The target is a bacterial 3-hydroxybutyrate dehydrogenase.

Target sequence: MLNLMLRAPFYLSKLTIPHMRNSREGTGAIGNMASIHAHISTLNKPVYNITKFGLRALTQSIAAEGEGKIRSFTVSTGFVKTALTLNQIPAQADQRGITPEEVVRDVMLGPSRVKEMMSPIEVANLFLFGFSRHAKYLIGGDLLFDGGVVKTYAQRKAG

Starting binder sequence: MTPAELAEILRELGFRNVRAFRLDDGTGLIIFQMKDGETPLVINFDPEDSSDVPKITAEELRRFRLN

All structures and outcomes here were predicted by computer, and none was checked by experiment.

Trial 1 changed the binder's phenylalanine 45 to serine and leucine 66 to histidine. It seemed from the prediction that this variant bound about as strongly as the starting design. Phe45, on the third strand, had rested against target Met33, which the small serine only grazed. Loop position 66 made no lasting contact either way. The ring appeared dispensable, although the second mutation could have masked a loss. Neither was kept.

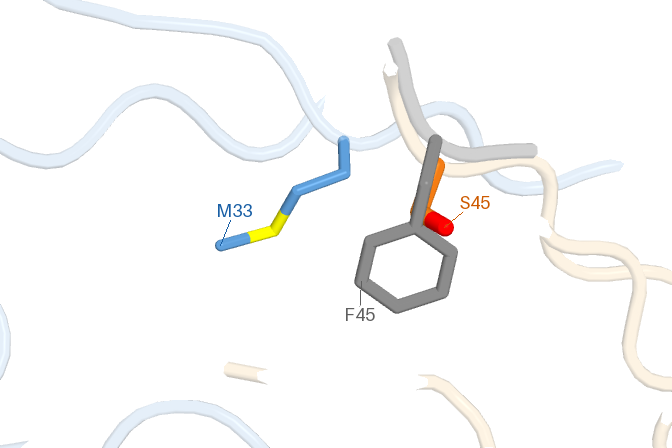
Phenylalanine 45 to serine beside target Met33, with the old side chain gray, the new one orange and target residues blue. In every panel, a dashed line is a polar contact in that particular model; the text goes by what most predictions agree on, which may be fewer bonds.

Trial 2 changed aspartate 46 to glutamate, probably giving a better binder in the model. In its loop, Asp46 had touched target Met5 and formed a salt bridge with target Lys52. Glutamate kept the charge and added reach, yet only brushed these residues, while binder Pro40 gained contact with target His19. The contacts did not clearly explain the gain. This became the best design so far.

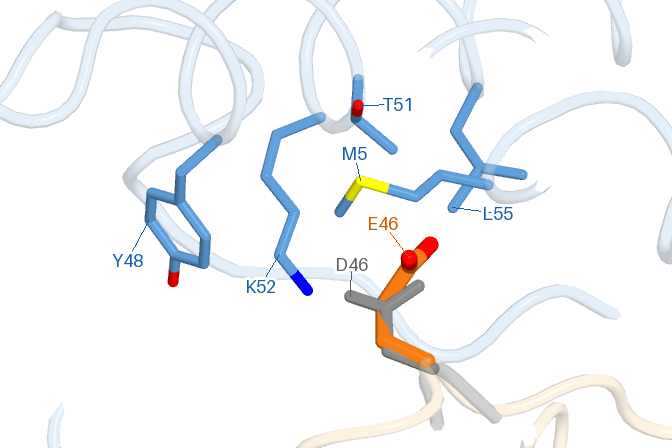
Aspartate 46 to glutamate near target Met5, Thr51, Lys52 and Leu55.

Trial 3 changed leucine 23 to lysine. If tested, it would be expected to come out behind the best design so far. Leu23, on the first strand, had lightly touched target Leu12, and the variant could not be placed reliably on the target. A charge may have been unwelcome beside that nonpolar side chain.

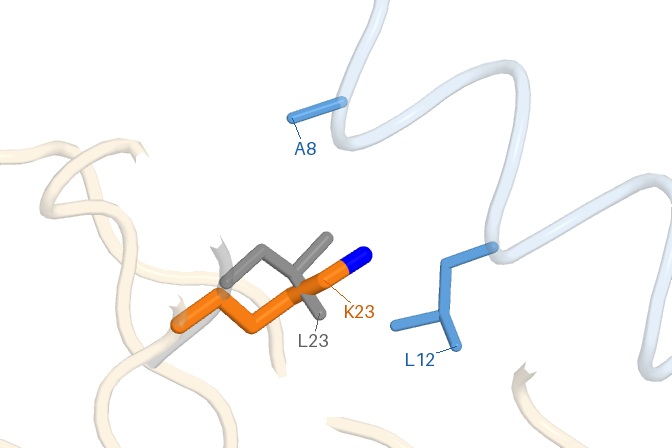
Leucine 23 to lysine near target Ala8 and Leu12.

Trial 4 changed leucine 6 to asparagine and isoleucine 43 to valine. With both, the binder's predicted affinity fell far below that of the best design so far. Leu6, on the first helix, had lain against target Ala124 and Phe127, and Ile43, on the third strand, against target Phe127 and Phe131. No dependable binding arrangement remained. One mutation added polarity and the other removed bulk at the same hydrophobic patch, so either or both could have been responsible.

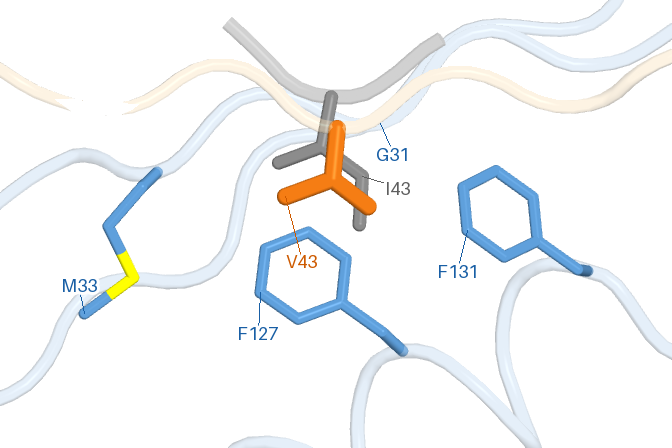
Isoleucine 43 to valine near target Phe127 and Phe131.

Trial 5 changed isoleucine 43 to tyrosine. The modelled interaction lost a great deal of strength against the best design so far, and the binder's position became uncertain. Isoleucine had fitted against target Phe127 and Phe131, where a large ring with a hydroxyl group probably lacked room.

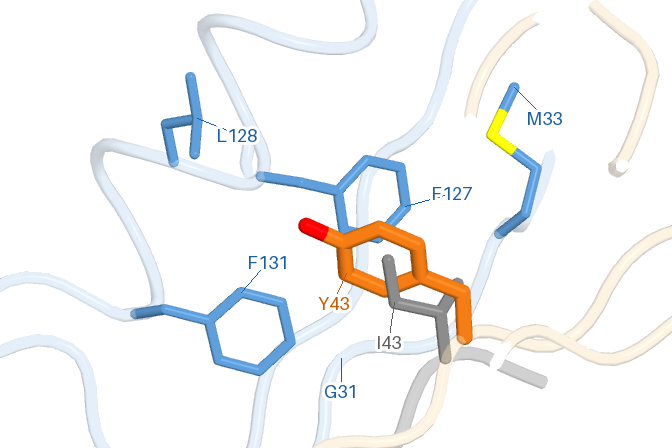
Tyrosine replacing isoleucine 43, near target Phe127, Leu128 and Phe131.

Trial 6 changed asparagine 44 to histidine. This variant seemed, by prediction, to bind more strongly than the best design so far. Asn44 had joined the third strand to the target through backbone hydrogen bonds with Gly31 and Met33, and had also hydrogen bonded to target Asn32. Histidine preserved those bonds and settled against target Leu12 and Asn32. Its ring plausibly added contact surface without giving up polar bonding. The mutation was carried forward.

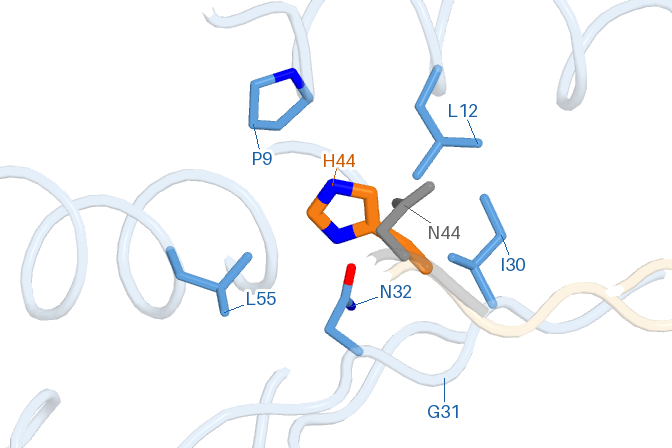
Asparagine 44 to histidine near target Leu12, Gly31 and Asn32.

Trial 7 changed aspartate 25 to proline, probably making a much worse binder according to the model. Asp25 had sat in a loop against target Ala8, and the variant found no trustworthy placement. That modest contact hardly explained the loss, but the turn between the first two strands may have depended on aspartate for its shape.

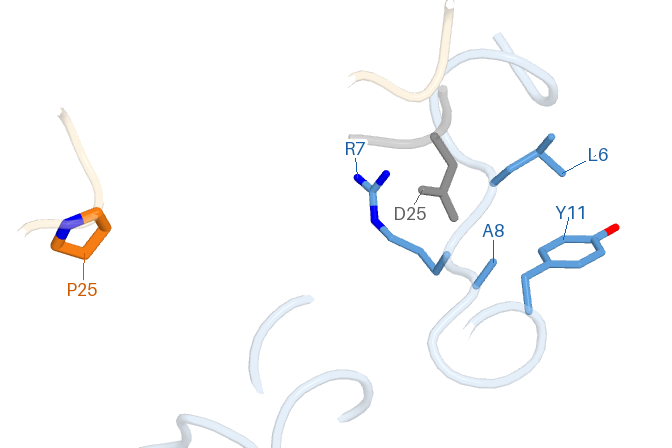
Aspartate 25 to proline, laid onto the earlier design's pose near target Arg7 and Ala8.

Trial 8 changed leucine 41 to proline. In a test, it would be expected to finish far behind the best design so far. Leu41 had leaned on target Phe131 from the third strand, and with proline the model could not settle on a complex. Proline lacks a backbone NH and suits strands poorly, so it likely disturbed the strand that paired with the target as well as removing the leucine's contact.

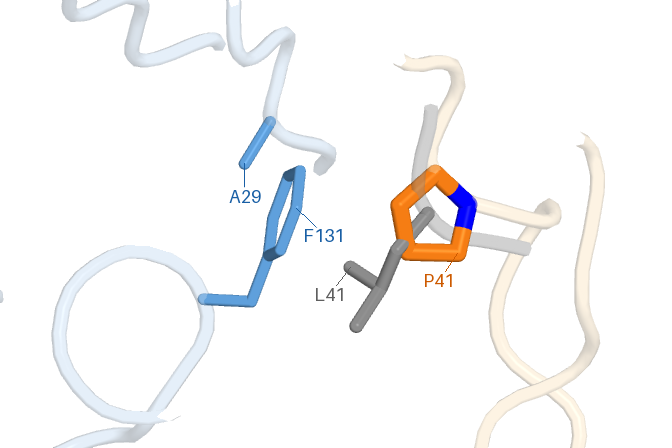
Leucine 41 to proline near target Ala29 and Phe131.

Trial 9 changed glutamate 48 to phenylalanine. With it, the binder ranked below the best design so far in predicted affinity. From its loop, Glu48 had touched target Tyr48 and formed a salt bridge with target Lys52. Phenylalanine held no persistent contact, so it apparently traded a charge pair for a ring with nothing to rest on.

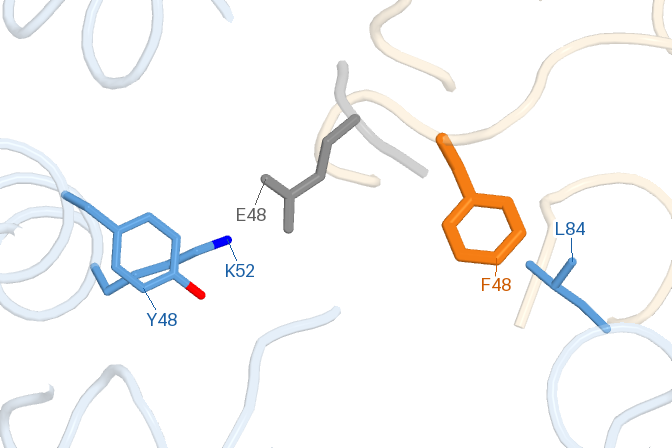
Glutamate 48 to phenylalanine near target Tyr48, Lys52 and Leu84.

Trial 10 changed isoleucine 43 to methionine. The computed interaction was far weaker than that of the best design so far. The snug contact with target Phe127 and Phe131 gave way to an uncertain complex. Methionine is also hydrophobic, but it is flexible and unbranched, which suggested that shape mattered here too.

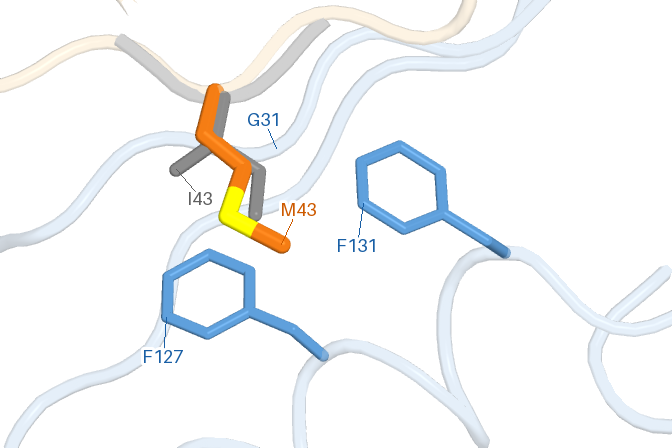
Methionine replacing isoleucine 43, near target Gly31, Phe127 and Phe131.

Trial 11 changed leucine 23 to glutamate. The model suggested that this variant bound far less strongly than the best design so far. Leucine had by now been skimming target Leu15, whereas glutamate skimmed target Leu12, and binder His44 lost its close fit against target Asn32. Charges of both signs had fared poorly here, pointing to a nonpolar preference.

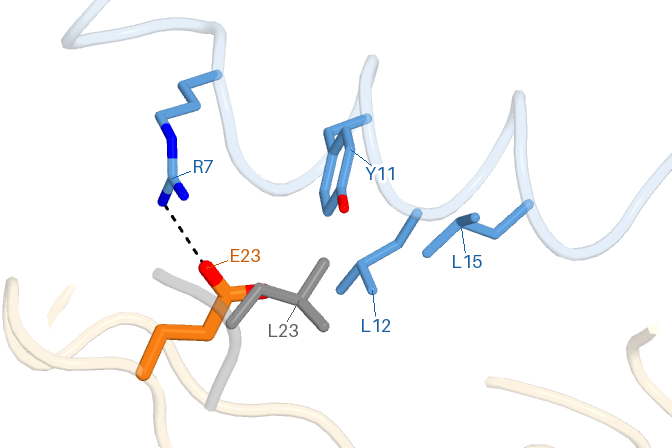
Leucine 23 to glutamate near target Tyr11, Leu12 and Leu15.

Trial 12 changed isoleucine 43 to aspartate, and the predicted result was a much worse binder with no well-defined position on the target. Burying a carboxylate against target Phe127 and Phe131 would cost it its surrounding water and offer no charged partner in return.

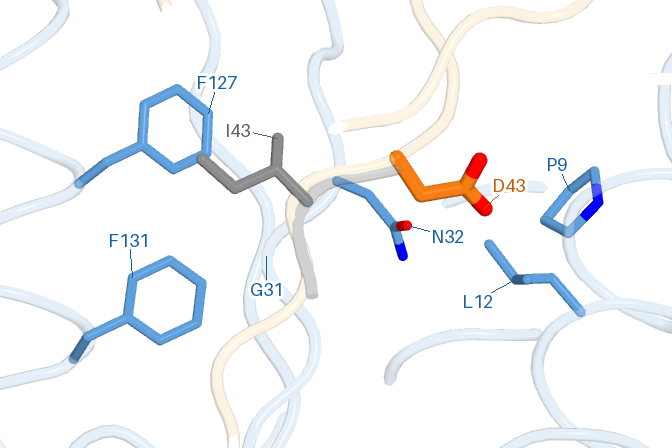
Aspartate replacing isoleucine 43, near target Asn32, Phe127 and Phe131.

Trial 13 changed aspartate 25 to tyrosine. If tested, it should, on the model's evidence, trail the best design so far by a wide margin. Aspartate had touched target Ala8, while the tyrosine variant could not be docked convincingly. Two very different replacements had now done badly, consistent with a turn that needed a small polar residue.

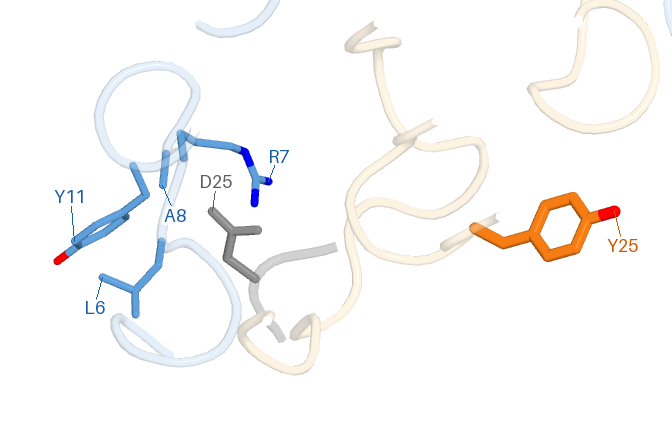
Aspartate 25 to tyrosine, laid onto the earlier design's pose near target Ala8 and Tyr11.

Trial 14 changed arginine 65 to leucine. With this mutation, the binder was predicted to rank far below the best design so far. Arg65, in the final loop, had only grazed target Leu15. Leucine lay against target Thr16 and His19, and its backbone hydrogen bonded to His19. These added contacts left the loss unexplained and showed that touching more of the target need not help.

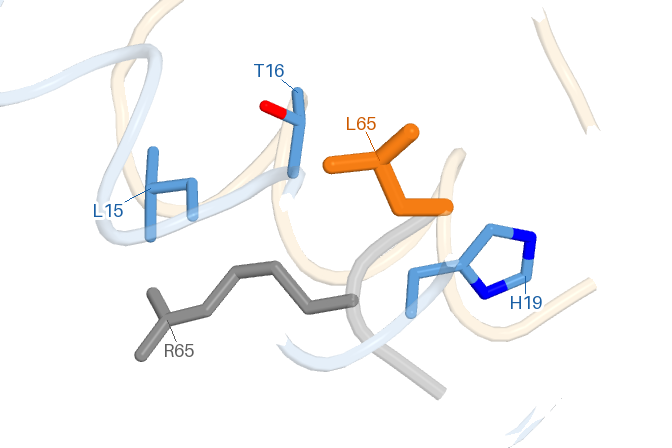
Arginine 65 to leucine near target Leu15, Thr16 and His19.

Trial 15 changed threonine 27 to valine and glutamate 38 to aspartate. The predicted interaction gained strength over the best design so far. Binder Thr27, on the second strand, had brushed target Ala8 and Pro9, and valine made no consistent contact. In the loop before the third strand, Glu38 had lacked a regular partner, but Asp38 formed a salt bridge with target Arg24. Nearby, binder Thr39 let go of target Ser23, while binder Pro40 met target Met20 and Ser23 and made a backbone hydrogen bond with target Ala29. The salt bridge and extended strand pairing offered a plausible explanation, though neither mutation was tried alone. Both were kept.

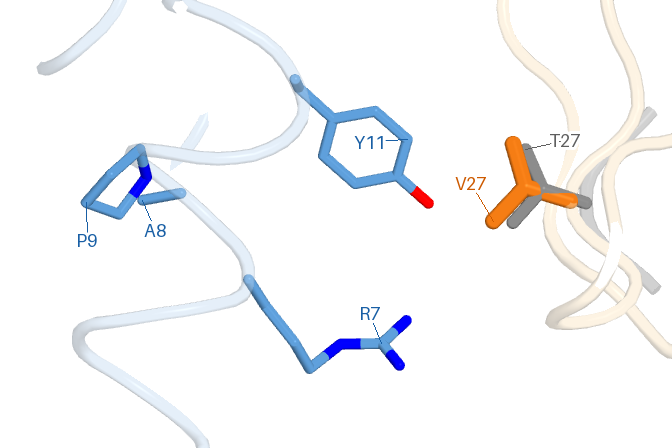
Threonine 27 to valine near target Ala8, Pro9 and Tyr11.

Trial 16 changed leucine 29 to phenylalanine. It seemed that this variant had a higher predicted affinity than the best design so far. On the second strand, Leu29 had only just reached target Leu15, whereas the larger ring pressed against target Leu12. Binder Leu23 also closed onto Leu12, and binder His44 reached target Ser13. Better filling along this target helix apparently outweighed some losses, including the salt bridge from binder Glu48 to target Lys52. The mutation was retained.

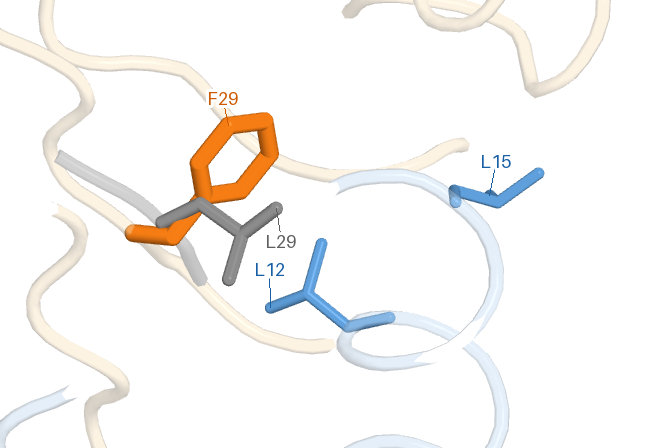
Leucine 29 to phenylalanine beside target Leu12 and Leu15.

Trial 17 changed threonine 39 to proline and lysine 55 to glutamate, together giving what was probably a far worse binder in the model. From its loop, Thr39 had hydrogen bonded to target Glu25 and Thr27. Proline touched target Ser23 and Thr27 without those bonds, and binder Pro40 lost its backbone bond to target Ala29. Loop position 55 stayed clear of the target. This trial could not separate the two effects.

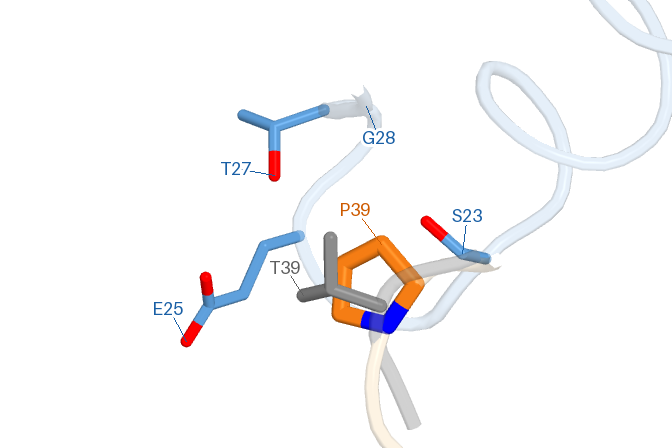
Threonine 39 to proline near target Ser23, Glu25, Thr27 and Gly28.

Trial 18 changed threonine 39 to proline alone. If tested, it would be predicted to land far behind the best design so far. Proline touched only target Ser23, and the bonds to target Glu25 and Thr27 vanished again, along with the pairing of binder Pro40 and target Ala29. Threonine's hydrogen bonding likely anchored the entrance to the strand.

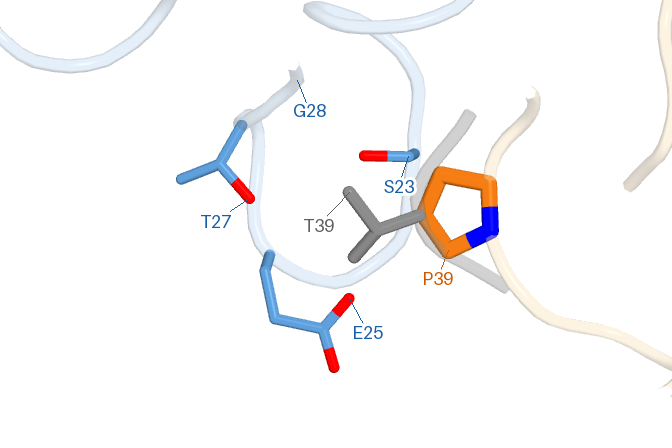
Proline alone replacing threonine 39, near target Ser23, Glu25 and Thr27.

Trial 19 changed lysine 55 to glutamate alone. With it, the binder's computed affinity sat far below that of the best design so far. Neither side chain held contact with the target, yet binder Leu23 lost target Leu15, and binder Pro40 lost target Ser23 and Ala29. The charge reversal may have acted indirectly, through the binder's own structure. Either mutation from trial 17 was therefore enough for a large predicted loss.

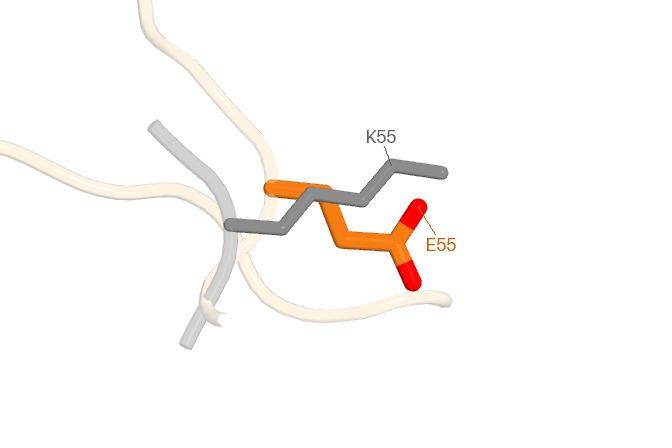
Lysine 55 to glutamate, with no target residue close enough to be drawn.

The best design overall came from trial 16 and carried Val27, Phe29, Asp38, His44 and Glu46. It was predicted to bind far better than the start, with a confidently modelled interface.

Final binder sequence: MTPAELAEILRELGFRNVRAFRLDDGVGFIIFQMKDGDTPLVIHFEPEDSSDVPKITAEELRRFRLN

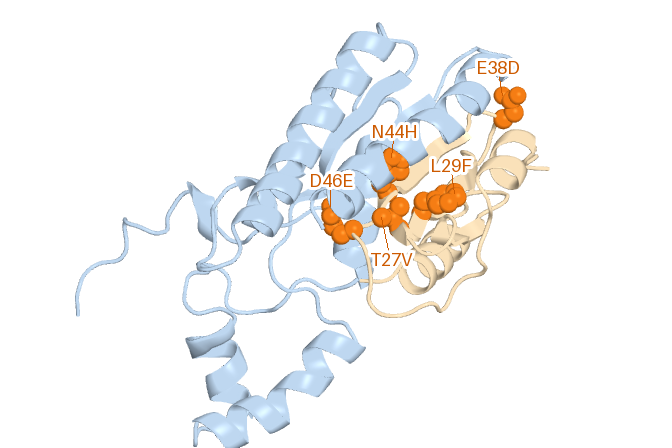
The final complex, with the target pale blue, the binder pale orange and side chains that differ from the start as orange spheres.

The predictions favored a binder whose third strand, at positions 40, 42 and 44, paired through its backbone with target Ala29, Gly31 and Met33. Along that strand, they favored leucine at 41 and specifically isoleucine at 43 against target Phe131, with Ile43 also meeting target Phe127, and histidine at 44 for both packing and hydrogen bonding. Nonpolar binder residues Leu6, Ile9 and Leu13 covered the target helix around Ala124, while Leu23 and an aromatic ring at 29 suited target Leu12.

At the edges, the predictions favored polar side chains: Thr39 for target Glu25 and Thr27, Glu46 for target Lys52, and Asp38, introduced together with Val27, for target Arg24. They disfavored proline at binder positions 39 and 41, charge at 23, and a smaller polar, bulkier or more flexible residue at 43. The replacements tried for binder Asp25, Glu48, Lys55 and Arg65 also lowered predicted binding, so even residues with little direct contact were worth preserving.